Scientist: How does a nanobody hold a surface that is greasy in the middle and charged around it? The target is UPF0102 protein A2925_03345 from Candidatus Yanofskybacteria, possibly only one domain of it. F9, I10 and Y14 offer oily and aromatic surface on its helices, E6, E12 and K22 add charge nearby, and a strand from G110 to I114 exposes backbone that wants hydrogen-bonding partners.
Target sequence: MTKISEIGFIAEGYVAQYLASKGYRILAQNYKKPWGEIDLIVEKDEVLVFVEVKANTADIAGFEPETRADREKMKKVVRTAQTYLTDKKIGSNQEWQVDIISLVFDKNRGVAKIKHFKNVEI
Starting nanobody: QVQLVETGGGLVQAGGSLRLSCAASGNISSIIHMGWFRQAPGKQRELVAAISRGGTPTYADSVKGRFTISRDNTKGSVYLQMNSLKPEDTAVYYCAAVSLESDDGVRIYWGRGTQVTVSS

Modelled complex:
């Protein structure tokens, strides 16, 4: 949600290009509703993918156990994804999933790395 | 490695226009995203505008309709046309670029900044 930091600028510029280089088609970015938002909505091999971008500094491991805040965020992502399906009149036959893109930023070196977690359990 | 140099800052009266330029040198083919940030005295540095390699721009709400970002991927240059300037636009403007690194993700590079002063 917050985009005022340099890590937000990196995430916006890098994640979409990373996914495109992997064969994903970008359908929407920053899809927002009063109850939640989705960072990217993409498609590959007829699977609709709702992407949440998680950005951390290098001194925080990207695989920390799920916190209460993380679980609540994912609930909002799912609710917003379901809104998108309804708004676009996408039928129940459409396969879809939620992915997490973890971006780890080493501020001292000015370097960020990406990890892509596909089809996460909600 | 990428180096960024800003030009085009200066003093201008309210309602006036300025055009900022940022030239990249070094490994410019690896640059994927470029943008402009600004920092006013006593305030945090904020994103003003960004532009993807494909030319898709993003703007801060405070500058929409007044500022236009563009880029030349071949030269590694990014530009900010600033119209209808207000005293609130007074700040140091920084060029930023996100560059792909082999196997290690991306790196962000910053210019040294150029002063823009808008007098009333």
């Amino acid at each position: 949600m917050t985009k005022i930091s340099e890590i937000g600028f990196i995430a916006e510029g890098y994640v979409a290009q990373y996914l495109a280089s992997k064969g994903y088609r970008i359908l929407a970015q920053n899809y927002k509703k009063p109850w939640g938002e989705i960072d990217l909505i993409v498609e590959k091999d007829e699977v609709l993918v709702f992407v949440e971008v998680k950005a951390n500094t290098a001194d925080i491991a990207g695989f920390e156990p799920e916190t209460r805040a993380d679980r609540e965020k994912m609930k909002k992502v799912v609710r917003t994804a379901q809104t998108y399906l309804t708004d676009k009149k996408i039928g129940s036959n459409q396969e879809w999933q939620v992915d997490i893109i973890s971006l780890v930023f080493d501020k001292n070196r000015g370097v960020a790395k990406i990890k892509h977690f596909k089809n996460v359990e909600i | 490695q990428v180096q960024l140099v800003e030009t085009g800052g200066g003093l201008v009266q309210a309602g006036g226009s300025l055009r900022l330029s940022c030239a990249a040198s070094g490994n410019i083919s690896s640059i994927i995203h470029m943008g402009w940030f600004r920092q006013a005295p006593g305030k945090q540095r904020e994103l003003v505008a960004a532009i993807s390699r494909g030319g898709t721009p993003t703007y801060a709400d405070s500058v929409k309709g007044r500022f236009t970002i563009s880029r030349d991927n071949t030269k590694g240059s990014v530009y900010l046309q600033m119209n209808s300037l207000k005293p609130e636009d007074t700040a140091v403007y920084y060029c930023a670029a996100v560059s792909l690194e082999s196997d290690d993700g991306v790196r962000i590079y910053w210019g040294r900044g150029t002063q823009v002063t808008v007098s009333s």

Colleague: The starting model answers each part. In the binder, A96, V98 and I108 of CDR3 sit against the target's F9, helped by framework residues F37 and L47. V106 and I108 pair backbone to backbone with the target's A112 and G110, and D104 forms a salt bridge with K113. Numbering simply counts along each chain, so it won't match standard antibody schemes. Both the structures and the binding effects we discuss are computed predictions, not measurements.

Scientist: Start with R107K, in CDR3. The parent sequence's R107 side chain hydrogen-bonds to the backbone of the target's R109 and lies against V111. What does lysine do there?

Colleague: Predicted affinity stays about the same, so the parent sequence is unchanged. K107 still rests on V111 but loses the hydrogen bond to R109. That bond probably contributes little to the prediction, since losing it costs nothing clear.

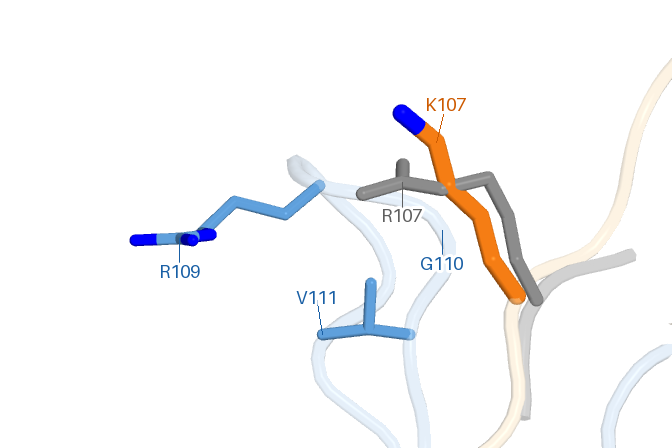
Close-up of R107K near target residues R109, G110 and V111, with the old side chain in gray, the new one in orange and the target in blue. Here and below, any dashes link polar atoms that lie close in one sampled model; some don't hold up in repeat predictions, and the text doesn't count them.

Scientist: Next is I32T in CDR1. I32 lies against Y14 and Q17 on the target helix. Can a smaller, more polar residue serve?

Colleague: This mutant is expected to be a weaker binder, and I32 stays. The model gives T32 no reliable placement, so there are no new contacts to read. A likely reason is that threonine offers less nonpolar surface to Y14.

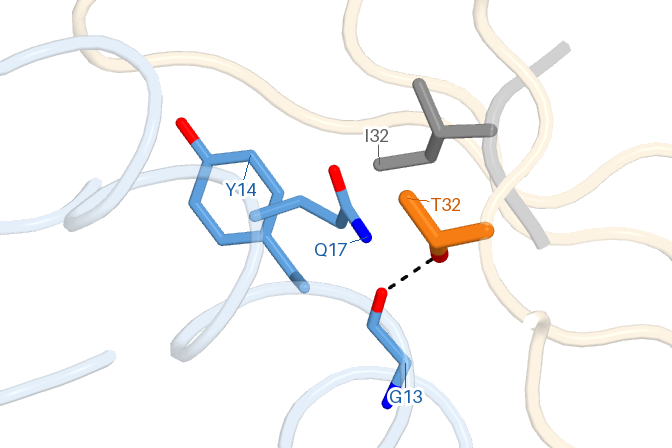
Close-up of I32T near target residues G13, Y14 and Q17.

Scientist: And V106M, back in CDR3? V106 touches Y14 and A112 and shares a backbone-to-backbone hydrogen bond with A112. Methionine is also nonpolar, but longer.

Colleague: The edit is predicted to diminish binding, so valine is kept. M106 isn't placed with confidence either. Both residues are greasy, so the difference may lie in size: the longer chain may not fit where valine does.

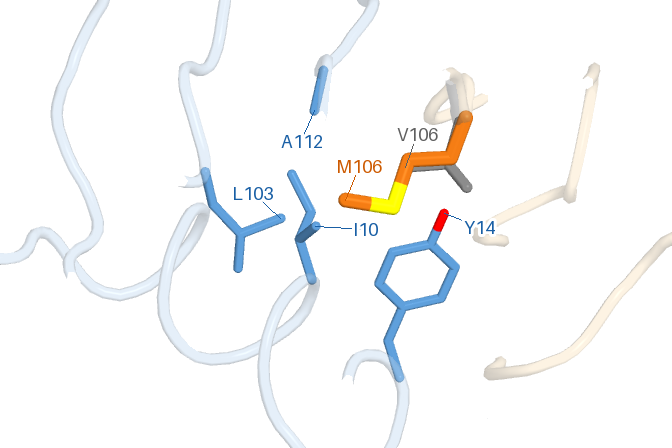
Close-up of V106M near target residues I10, Y14, L103 and A112.

Scientist: A96R is a bigger jump. A96 is a small CDR3 residue resting on the target's F9. What happens with a long, charged side chain?

Colleague: Predicted affinity decreases sharply, and the parent sequence keeps A96. No trustworthy position emerges for R96. Arginine is probably too large and too charged for a spot where a small nonpolar residue meets an aromatic ring.

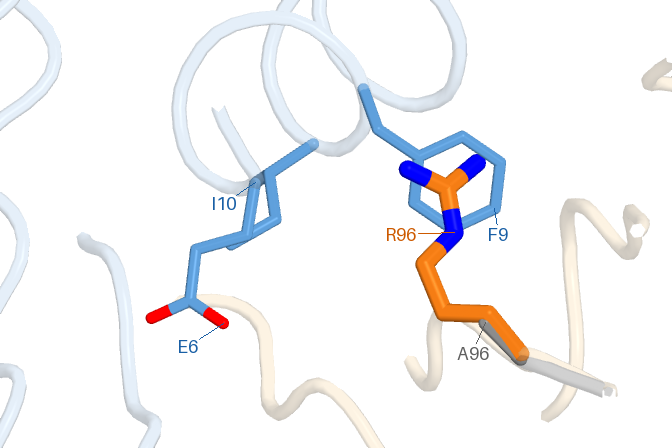
Close-up of A96R, laid onto the earlier design's pose, near target residues E6, F9 and I10.

Scientist: Back to position 107, with R107L. The arginine there has its hydrogen bond to the R109 backbone and its contact with V111. Would a purely greasy residue do better beside that valine?

Colleague: No, it is expected to be a weaker binder, and R107 remains. The model doesn't settle on a pose for L107, so the contacts can't explain the drop. Lysine holds level here and leucine doesn't, which hints that a polar end is useful at this position.

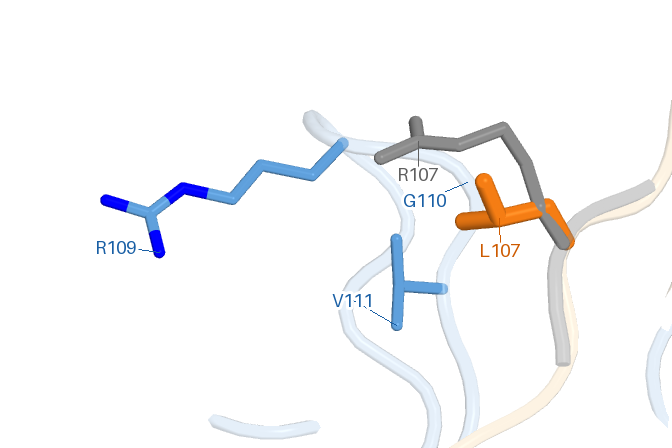
Close-up of R107L, laid onto the earlier design's pose, near target residues R109, G110 and V111.

Scientist: H33Q moves us to CDR1. H33 sits against F9 and G13 on the target helix. What does glutamine change?

Colleague: This one is predicted to boost binding, so Q33 joins the parent sequence. Yet Q33 meets the same two residues, F9 and G13. The listed contacts don't explain the gain, and I'd leave the reason open.

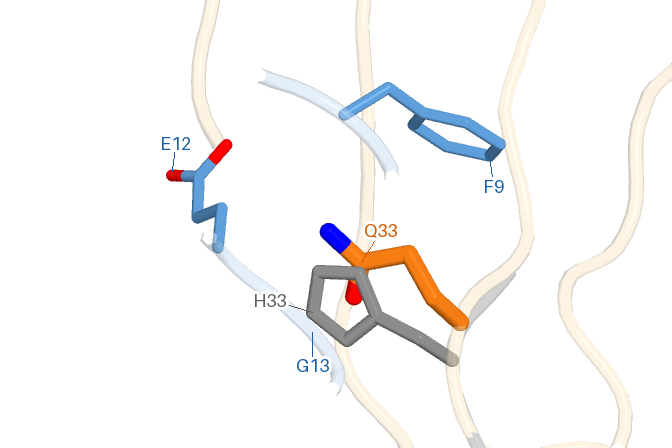
Close-up of H33Q near target residues F9, E12 and G13.

Scientist: With Q33 in place, consider D104H in CDR3. D104's backbone hydrogen-bonds to Y14 and pairs with the backbone of I114, and in the starting model its side chain also bridges to K113. Can histidine stand in?

Colleague: Predicted affinity decreases, and the aspartate stays. H104 makes only loose contact with Y14, A112, K113 and I114, and T58 in CDR2 loses its contact with E12. Histidine lacks aspartate's negative charge, which probably matters next to K113.

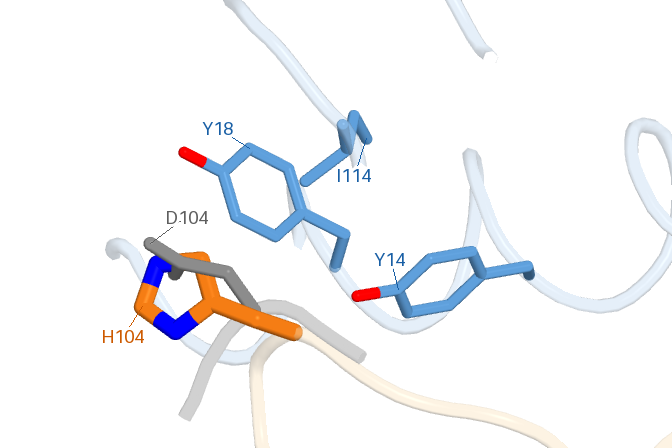
Close-up of D104H near target residues Y14, Y18 and I114.

Scientist: Then what about D104W at the same position? It puts a large aromatic ring where D104 makes those backbone bonds to Y14 and I114.

Colleague: The mutant is expected to be a much weaker binder, so D104 is retained again. W104 has no dependable pose. Tryptophan also removes the negative charge, and its bulk may add to the problem.

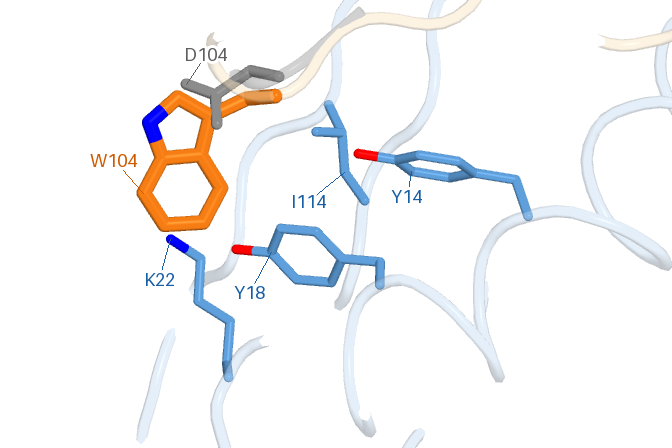
Close-up of D104W near target residues Y14, Y18, K22 and I114.

Scientist: Now two CDR3 edits together, G105T + I108L. G105 gives a backbone hydrogen bond to Y14. I108 touches F9, F105 and G110 and pairs with the backbone of G110. How does the pair fare?

Colleague: It is predicted to boost binding by a large margin, and both edits enter the parent sequence. T105 keeps the backbone bond to Y14. L108 keeps its pairing with G110 and now reaches E6, F9, I10 and F105. D103 gains a backbone hydrogen bond to Y14, while F37 loses its contact with E6 and R45 its salt bridge there. Leucine's wider nonpolar contact may help, but the edits came together, so neither can claim the gain.

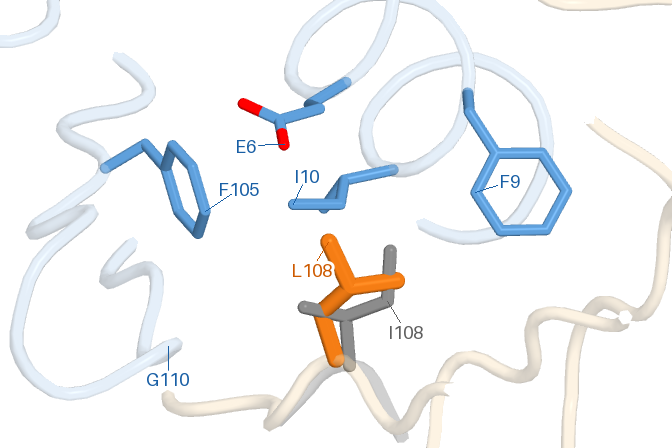
Close-up of I108L near target residues E6, F9, I10, F105 and G110.

Scientist: So the parent sequence now has Q33, T105 and L108. Next is E101L, also in CDR3. E101 has no steady contact with the target. Does a greasy residue find anything to do there?

Colleague: Predicted affinity increases, and L101 is carried forward. Its own contact is slim, just a light brush with V111. Around it, F37 regains E6, while I32 loses Q17 and R107 loses its firmer hold on V111. Swapping a charge for a nonpolar side chain near V111 may help, though such modest contacts don't fully account for the gain.

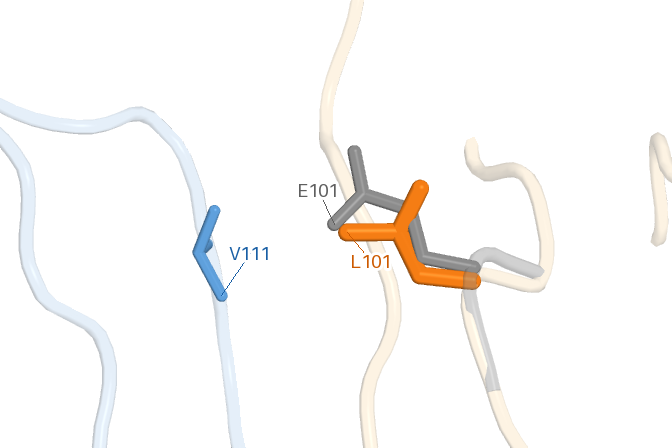
Close-up of E101L near target residue V111.

Scientist: A50H is in CDR2. A50 is another small residue against F9. Does histidine gain from its extra reach?

Colleague: It comes out about level with the parent sequence in predicted affinity, so A50 stays. H50 touches both F9 and E12, and I32 recovers Q17. But T58 loses its hydrogen bond and its other contact with E12. New contacts probably just offset lost ones.

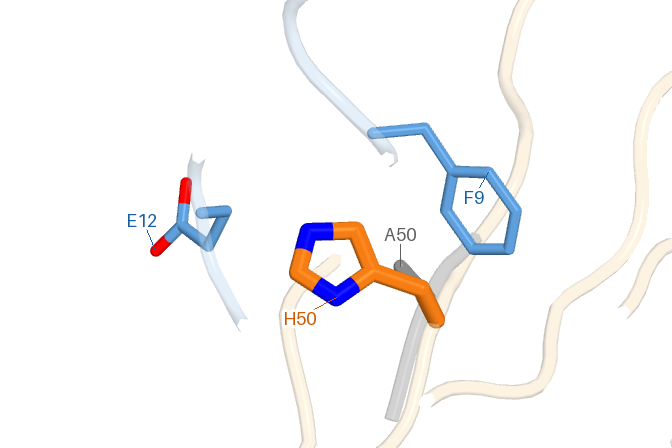
Close-up of A50H near target residues F9 and E12.

Scientist: Another pair, T58N + R107W. T58 in CDR2 hydrogen-bonds to E12 and lies against it. R107 now only grazes R109, G110 and V111. What do the two do together?

Colleague: Together they are predicted to diminish binding, and neither is kept. N58 holds the hydrogen bond to E12 but loses the closer packing, whereas W107 gains fuller contact with G110 and V111. That added aromatic contact doesn't rescue the mutant, and the predictions can't say which edit does the harm.

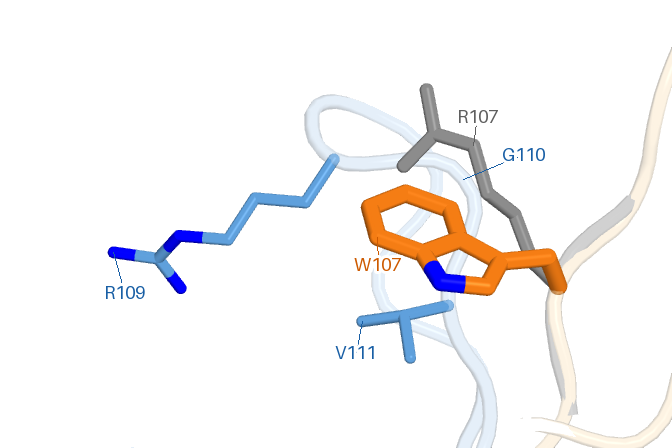
Close-up of R107W near target residues R109, G110 and V111.

Scientist: T105F + R107S pairs two CDR3 neighbors. T105 offers its backbone hydrogen bond to Y14, and R107 has those light touches on R109, G110 and V111. Does a phenylalanine here pay off?

Colleague: No clear change in predicted affinity, so the parent sequence stands. F105 keeps the backbone bond and adds contacts with I60, V111 and K113. S107 still skims G110 and V111 but no longer reaches R109. Either both edits matter little or one offsets the other; this mutant can't tell us which.

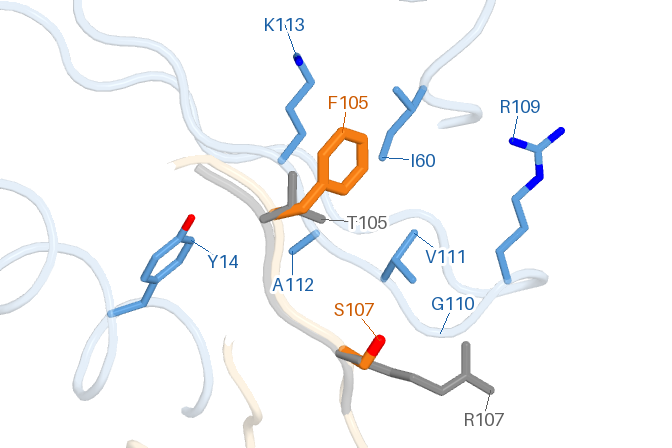
Close-up of T105F + R107S near target residues Y14, I60, R109, G110, V111, A112 and K113.

Scientist: L108E tests the residue that touches E6, F9, I10 and F105 and pairs with G110's backbone. What does a negative charge do there?

Colleague: It is expected to be a far weaker binder, and L108 stays. E108 keeps the backbone pairing and still meets I10 and F105, but its contact with F9 is gone and its charge sits close to E6, which is also negative. Repulsion there, plus a charge in greasy surroundings, is the likely cause. R45's regained salt bridge with E6 and R107's contact with V111 don't make up for it.

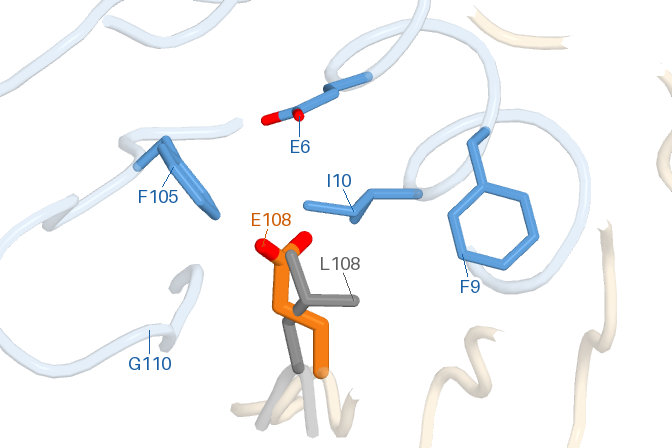
Close-up of L108E near target residues E6, F9, I10, F105 and G110.

Scientist: And L108F? It stays nonpolar at that same spot, facing E6, F9, I10 and F105, but brings an aromatic ring.

Colleague: Predicted affinity again drops steeply, so leucine holds its place. F108 keeps every contact L108 had, including the pairing with G110; the only listed loss is F37's contact with E6. That seems too little to explain so large a drop. The ring's bulk may strain the fit, but the contacts don't show it.

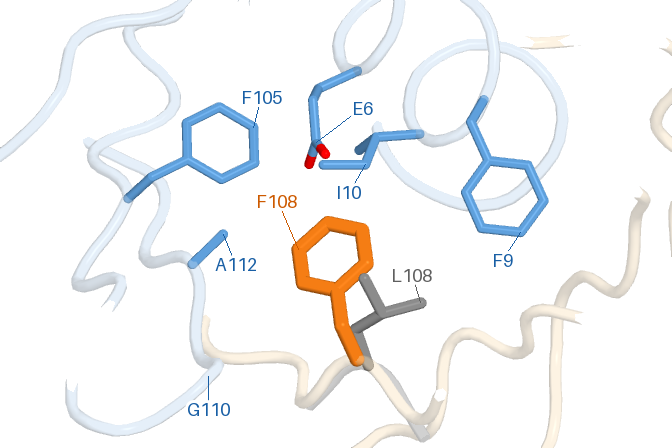
Close-up of L108F near target residues E6, F9, I10, F105, G110 and A112.

Scientist: Which sequence stands at the end, then?

Colleague: The one carrying H33Q + E101L + G105T + I108L, predicted to be a far stronger binder than the starting nanobody.
Best design: QVQLVETGGGLVQAGGSLRLSCAASGNISSIIQMGWFRQAPGKQRELVAAISRGGTPTYADSVKGRFTISRDNTKGSVYLQMNSLKPEDTAVYYCAAVSLLSDDTVRLYWGRGTQVTVSS

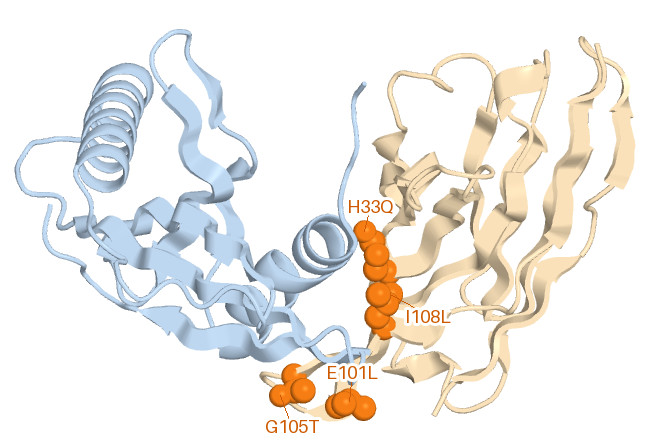
The whole final complex, with the target in pale blue, the binder in pale orange and the side chains that differ from the start as orange spheres.

Scientist: What does this target want from a binder, as far as the predictions go?

Colleague: They favor a greasy core around F9, I10 and Y14, with each side chain sized to its place. Position 108 favors leucine: glutamate and phenylalanine both fall far behind, though leucine's edge over isoleucine was seen only alongside G105T. Position 106 favors valine over methionine, 32 isoleucine over threonine, and 96 a small alanine over arginine. At 50, alanine and histidine come out level.

Scientist: And the polar positions?

Colleague: Keep aspartate at 104, where the final model shows a salt bridge with K113 as well as backbone bonds to Y14 and I114; histidine and tryptophan both lose out. Glutamine is favored over histidine at 33, and leucine over glutamate at 101, with the reasons less clear. T58 bonds to E12 and is worth keeping, though its one replacement came with R107W. Position 107 is more forgiving: lysine holds level, as does serine alongside T105F, while leucine does worse, as does tryptophan alongside T58N.

Scientist: What should a designer avoid?

Colleague: The predictions disfavor negative charge near E6, bulk or charge forced against F9, and the loss of aspartate beside K113. They also warn against judging by contacts alone, because F108 keeps all of leucine's and still fares far worse.